# Designing a nanobody against a COMM domain-containing protein

The target, a COMM domain-containing protein from Euteleostomi: MTRFFTKLDADGSYRALKEVCEKMGYGWKMSCTNQVTVSTTDRRNNKLIFKVNLVEMESKILVDFRLSKGDGLEFKRHFLKIKAKLSDIVSTQKVWLPGT

The starting nanobody, numbered sequentially along the chain: EVQLVESGGGVVQPGGSLRLSCAASGFTFSNYAMSWVRQAPGKGPEWVSSIFAKIDLTLYADSVKGRFTISRDNSKNTLYLQMNSLRPEDTALYYCARDVGGPRHLEGPVSSQGTLVTVSS

Co-folded model of the target and the binder:
Amino acid sequence: MTRFFTKLDADGSYRALKEVCEKMGYGWKMSCTNQVTVSTTDRRNNKLIFKVNLVEMESKILVDFRLSKGDGLEFKRHFLKIKAKLSDIVSTQKVWLPGT
Amino acid sequence: EVQLVESGGGVVQPGGSLRLSCAASGFTFSNYAMSWVRQAPGKGPEWVSSIFAKIDLTLYADSVKGRFTISRDNSKNTLYLQMNSLRPEDTALYYCARDVGGPRHLEGPVSSQGTLVTVSS
């Protein structure tokens, strides 16, 4: 699973993601309003490209990572590195079910 | 036991400055992002600023950008808020929190007392 909720609004979540990308030396650009395309090279010097979607949900932002190009295991490795850097903003609150 | 204790509030004229402090104990301060939240009389809580622990990032509400500066001293387990160019609308009870995000979405400890800032001619 390559997604997590943040405690921040959309702008704060984007700024945090940008800061991590810059700190880790990733190439990045806005693909559209709520999507960032991230590029790097894996440990075998092959291209790794993935998209990060910021989805507004109720009171939280879902940050959803989708692989575009490259090795799936390397993608998961980089996802975990980014999530660790963003651990300050990761929400542990689960989505509640309707009703009581 | 996690404890967060604010100080530094007081009465100040418009345009004045104050520096708030939040003393933290009972946890490894340097591992946690911290926030300031305020509540004006008769209003709901409002997020003011956050400082991250694991990335070099500070965030501010639009209403305070350019006037307030959040900082921390991990060696003293203390969070700060430097408030400059104060306005009457900054009058509120100021709380610190071991969390980031808006007041309705805080998942971590919040202080129970706060420190009162009154901006009045």

All structures and mutation effects were inferred from computational predictions rather than measured.

## The binding loops and the target's helices

Round 1 changed the binder's K to Y at position 54, G to I at position 102 and E to T at position 107. The calculation disfavored the set. Neither this variant nor its parent could be placed reliably on the target, so contacts offered no explanation. The starting design remained the incumbent, the best so far.

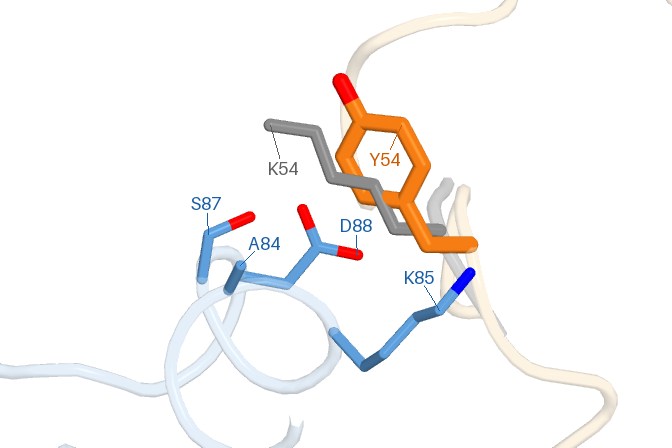
K to Y at position 54, with the old side chain gray, the new one orange and target A84, K85, S87 and D88 blue. Only one of the repeated predictions is pictured each time, with dashes for its possible hydrogen bonds; the text counts only contacts that most of the models share.

Round 2 combined F to L at position 52, L to F at position 57 and H to E at position 105. Together they were predicted to strengthen binding, and the variant became the incumbent. A defined complex emerged: binder L52 lay against target D88 and I89, and binder F57 covered the target's helical R15, A16 and E19. Binder E105 touched target K7 and formed a salt bridge with target K60. Better shape fit and charge pairing may both have contributed.

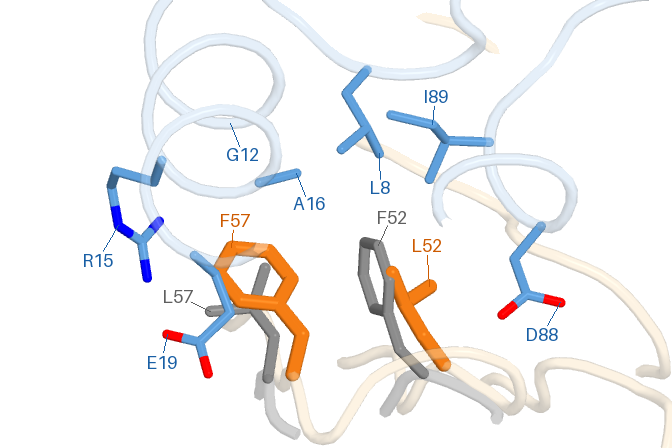
L to F at position 57 and F to L at position 52, with target R15, A16, E19, D88 and I89.

Round 3 brought A to S at position 53, G to L at position 101 and R to K at position 104. The trio was computed to be favorable and was carried forward. Binder S53 kept the backbone hydrogen bond to target D88 and added one through its hydroxyl. Binder L101 rested against target K7, L8 and I89, where glycine had made no lasting contact. Position 104 traded contact with target D9 and a salt bridge to target E56 for a hydrogen bond to the backbone of target S59. The binder also shifted, and its K54 stopped packing against target D88, so no single mutation could take the credit.

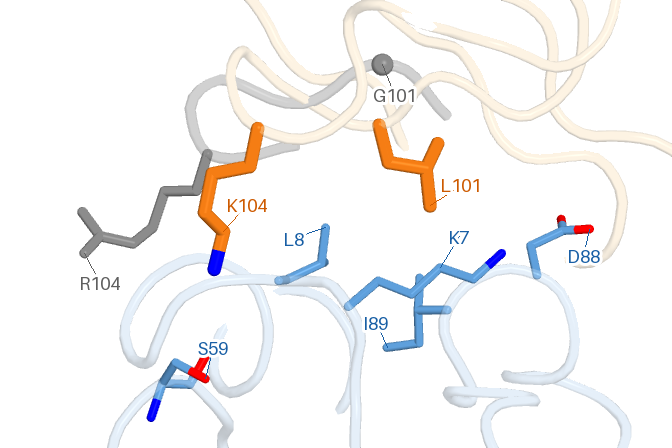
R to K at position 104 and G to L at position 101, overlaid on the new pose, with target K7, L8, S59 and I89.

Round 4 tried Y to I at position 32, D to G at position 56 and E to D at position 105. These were predicted to be damaging. Position 32 still grazed target D88, and glycine removed a negative charge near target E19. However, the shorter acid at 105 lost its light contact with target K7, and binder K54 lost its backbone hydrogen bond to target D88. These losses may have outweighed any relief from repulsion.

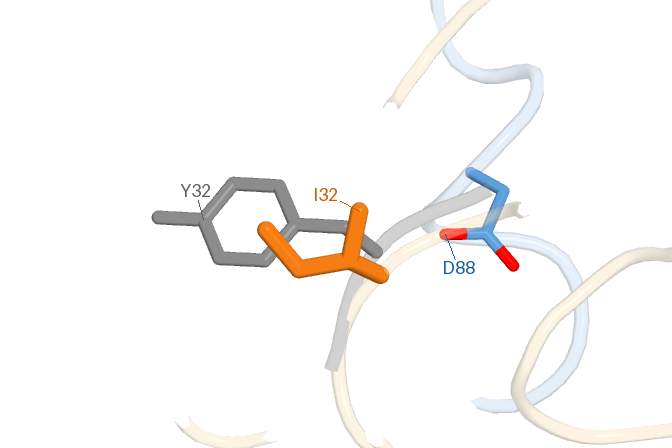
Y to I at position 32, with target D88.

In round 5, the mutations were I to Q at position 55 and F to E at position 57. The calculation strongly disfavored them, and no reliable complex remained. Binder I55 had nestled among target A16, E19, V20, K23 and K85, while binder F57 had covered target R15 and A16. Polar replacements probably suited these surfaces poorly, since even charged residues offer nonpolar carbon chains for packing.

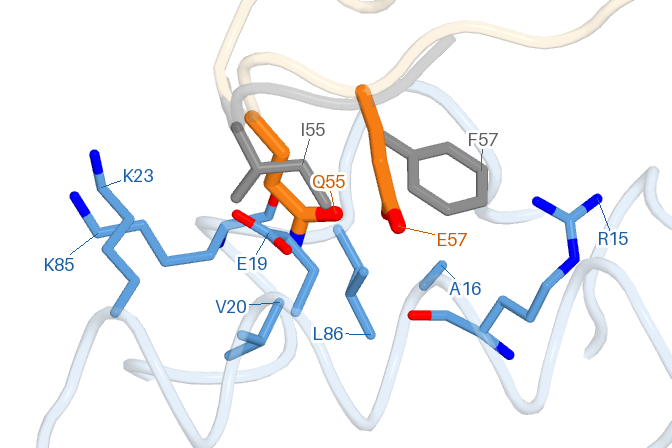
I to Q at position 55 and F to E at position 57, overlaid on the earlier pose, with target R15, A16, E19, V20 and K85.

## Around target D88 and I89

Round 6 made three reversions: S to A at position 53, F to L at position 57 and E to H at position 105. Binding was predicted to weaken greatly. Alanine kept the backbone hydrogen bond to target D88 but lacked serine's side-chain bond. Positions 57 and 105 kept their partners. Elsewhere, binder A33 lost contact with target D88, binder I55 lost target E19, and binder K54 moved its packing from target K85 to D88, suggesting that the disturbance spread.

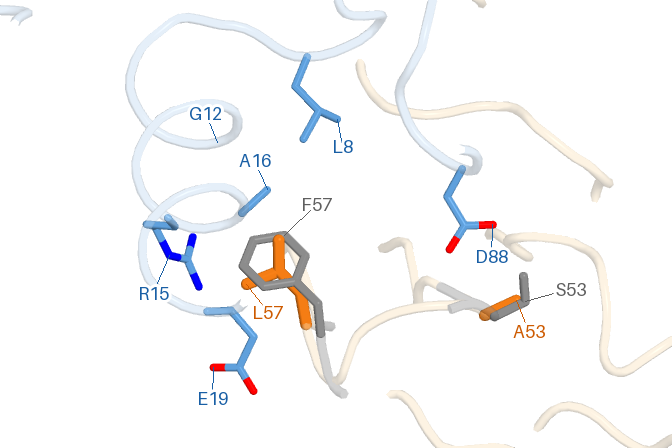
F to L at position 57 and S to A at position 53, with target R15, A16 and D88.

Round 7 introduced L to K at position 52, K to N at position 104 and E to Y at position 105. The result was computed to be highly unfavorable, and the binder's placement became uncertain. Lysine put a charge where leucine had packed against target D88 and I89, while the shorter asparagine may have failed to reach target S59.

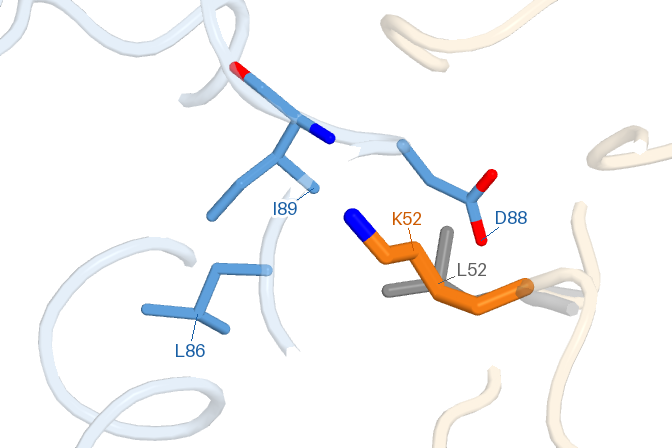
L to K at position 52, overlaid on the earlier pose, with target L86, D88 and I89.

Round 8 joined L to K at position 52 with Y to E at position 32 and D to N at position 56. This set was predicted to be very damaging, again leaving no dependable model of the complex. Lysine might seem a natural partner for target D88, but burying a charge beside target I89 could cost more than pairing returns. Binder E32 may also have repelled target D88.

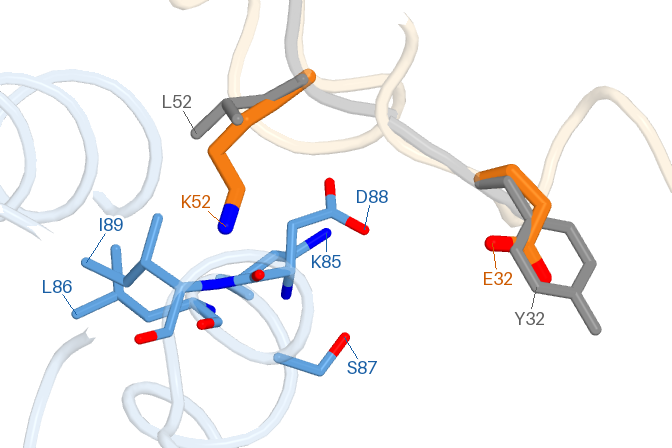
L to K at position 52 and Y to E at position 32, overlaid on the earlier pose, with target D88 and I89.

Round 9 tested L to D at position 52, D to E at position 56 and L to V at position 101. The combination was heavily disfavored by the calculation, which found no convincing docking arrangement. Aspartate plausibly repelled target D88, and the shorter valine may not have spanned target K7, L8 and I89 as leucine had.

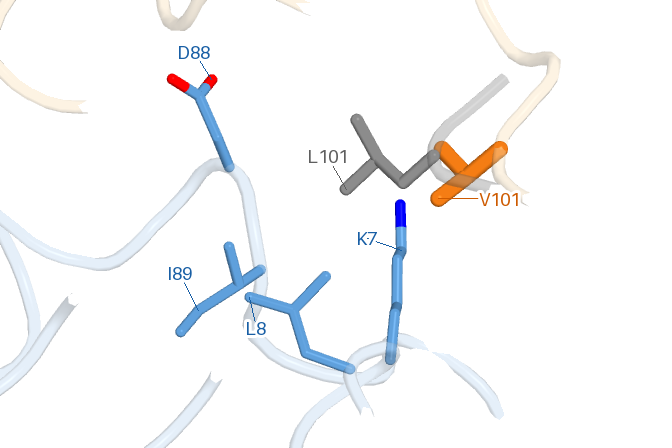
L to V at position 101, overlaid on the earlier pose, with target K7, L8 and I89.

## The target's R15 helix and neighboring surfaces

Round 10 paired F to H at position 57 with K to R at position 104. They were predicted to weaken binding sharply. The smaller, more polar histidine kept contact with target R15 but lost A16. Arginine only brushed target S59 and K60, without lysine's hydrogen bond. Both mutations looked conservative, yet each gave up a specific interaction.

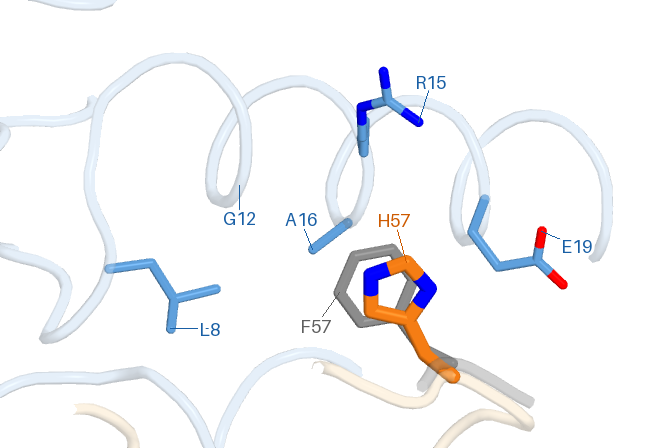
F to H at position 57, with target R15, A16 and E19.

Round 11 changed N to P at position 31, D to R at position 56 and F to K at position 57. These were computed to be very unfavorable, and the complex became poorly defined. Arginine could in principle have paired with target E19, but lysine replaced an aromatic ring with a positive charge beside target R15. Proline may also have constrained the first binding loop.

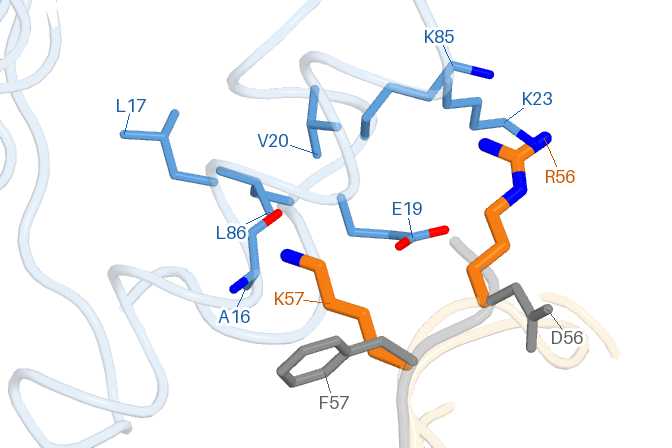
F to K at position 57 and D to R at position 56, overlaid on the earlier pose, with target A16, E19 and K23.

Round 12 comprised A to N at position 33, D to Y at position 56 and L to Y at position 59. The calculation strongly disfavored the variant and could not place it reliably. Binder A33 had sat against target D88, and binder L59 had skimmed target L8 and R15. Every replacement was larger, making crowding one possible cause.

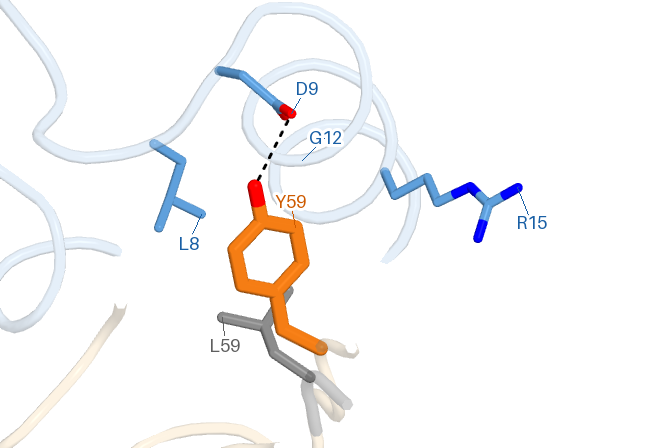
L to Y at position 59, with target L8, D9, G12 and R15.

In round 13 came Y to F at position 32, S to R at position 53 and E to L at position 105. They were predicted to be severely damaging, with no trustworthy complex to inspect. Although arginine can pair with an acid, it may have been too long for the space where serine bonded to target D88.

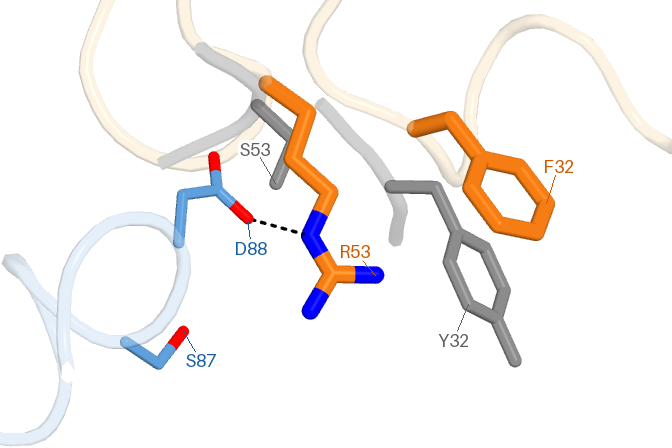
S to R at position 53 and Y to F at position 32, with target S87 and D88.

Round 14 made F to Y at position 57 and T to S at position 58. Predicted binding weakened greatly. Tyrosine retained target R15 but lost A16, as histidine had, and serine lost threonine's faint contact with target R15. A more polar ring may have sat less well on this helix, although such modest contact changes did not fully explain so large an effect.

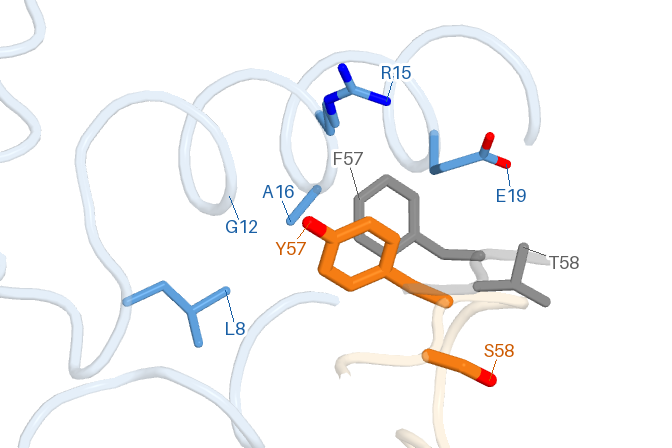
F to Y at position 57 and T to S at position 58, with target R15 and A16.

Round 15 combined S to R at position 53 with F to L at position 57. The pair was computed to be highly unfavorable. Leucine still met target R15 and A16 and also reached E19, while arginine kept only the backbone hydrogen bond to target D88. As in round 6, the hydroxyl and the aromatic ring disappeared together, so either loss could have been responsible.

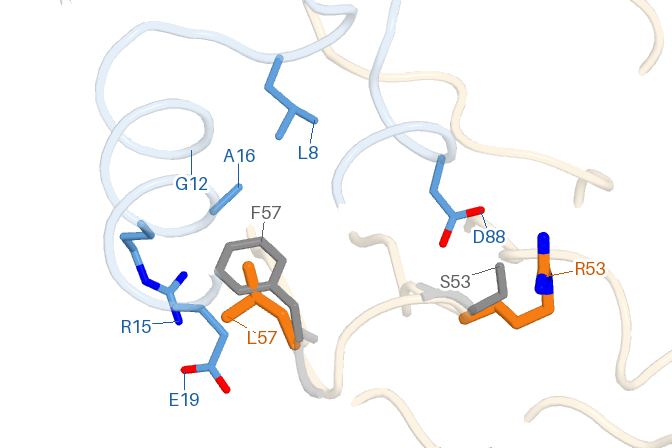
F to L at position 57 and S to R at position 53, with target R15, A16, E19 and D88.

Round 16 tried A to R at position 33 and F to D at position 57. This was predicted to be very damaging, and the binder had no settled position. Each new charge nominally complemented a target neighbor, D88 and R15 respectively. Close packing by a small alanine and a broad ring probably mattered more.

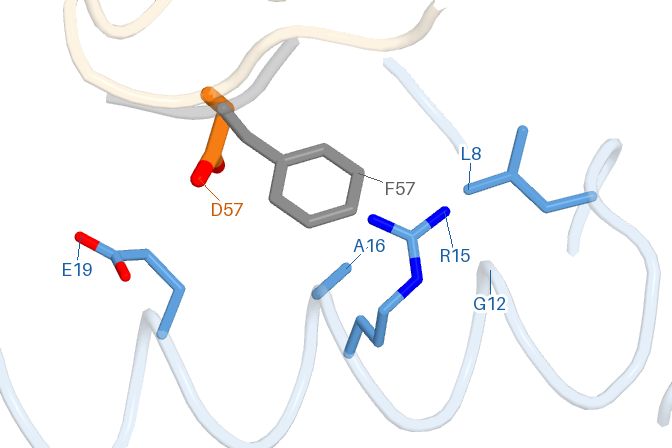
F to D at position 57, overlaid on the earlier pose, with target R15, A16 and E19.

## The center and rim of the interface

Round 17 introduced N to K at position 31, L to Y at position 52 and I to Q at position 55. The calculation heavily disfavored them and yielded no clear binding mode. Binder N31 had only grazed target D88, so the other mutations were likelier causes. Tyrosine may have crowded target D88 and I89, and glutamine again replaced a well-packed hydrophobic side chain.

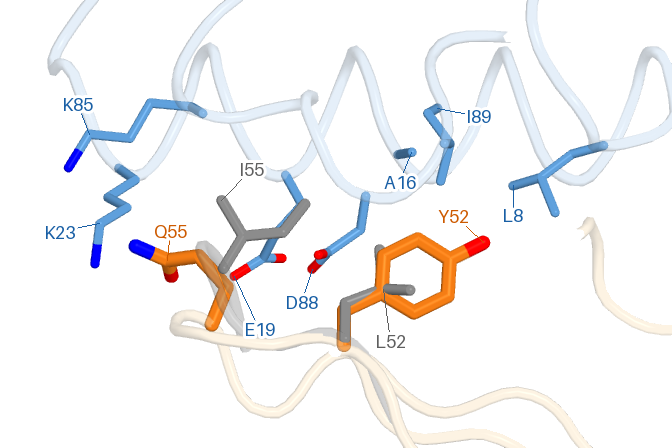
I to Q at position 55 and L to Y at position 52, overlaid on the earlier pose, with target E19, K85, D88 and I89.

Round 18 changed Y to H at position 32 and G to N at position 102. The pair was predicted to be advantageous, displacing the incumbent from round 3. Histidine touched target D88 as lightly as tyrosine had. Asparagine formed a hydrogen bond to the backbone of target K7, where glycine had lacked a stable partner. That bond was a plausible explanation, though neither mutation was tested alone.

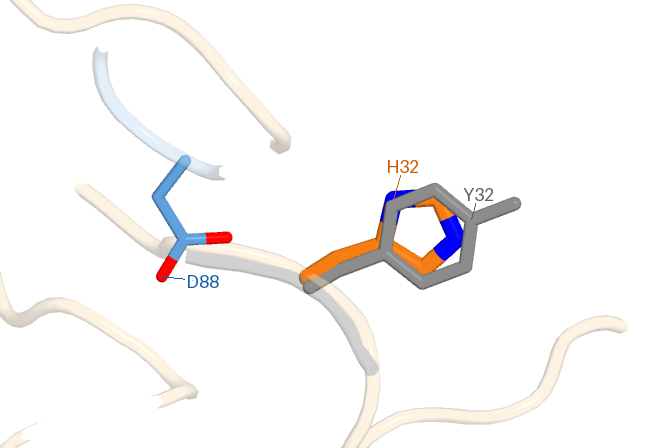
Y to H at position 32, with target D88.

## The interface as a whole

The best design carried the mutations of rounds 2, 3 and 18. The calculation strongly favored it over the start, with moderate confidence in its modelled interface.

Its sequence: EVQLVESGGGVVQPGGSLRLSCAASGFTFSNHAMSWVRQAPGKGPEWVSSILSKIDFTLYADSVKGRFTISRDNSKNTLYLQMNSLRPEDTALYYCARDVLNPKELEGPVSSQGTLVTVSS

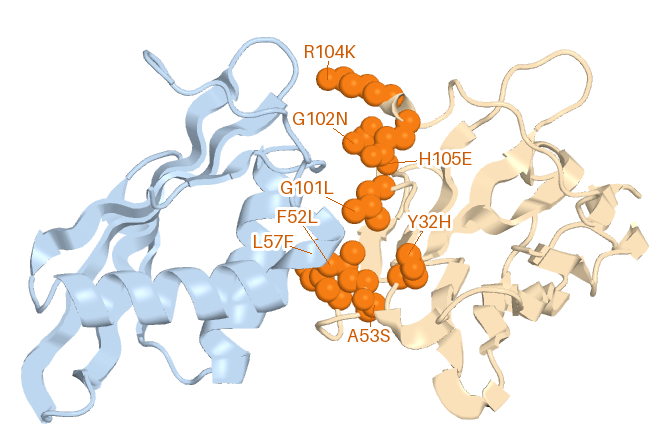
The final complex, with the target pale blue, the binder pale orange and side chains that differ from the start as orange spheres.

The predictions favored hydrophobic packing at four binder positions: L52 against target D88 and I89, I55 against target E19, V20 and K85, F57 across target R15 and A16, and L101 against target K7, L8 and I89. Around target D88, they favored a small binder A33, a short hydrogen-bond donor at S53 and a backbone bond from K54. Polar binder residues suited the target's loops: N102 and K104 bonded to the backbones of target K7 and S59 respectively, and binder E105 formed a salt bridge with target K7.

Because mutations always came in groups, these preferences remained inferences. The predictions argued against charge or an aromatic ring at binder position 52, bulk at 33 or 53, glutamine at 55 and every tested replacement of F57. Above all, they favored keeping close packing and hydrogen bonds over trading them for an opposite charge.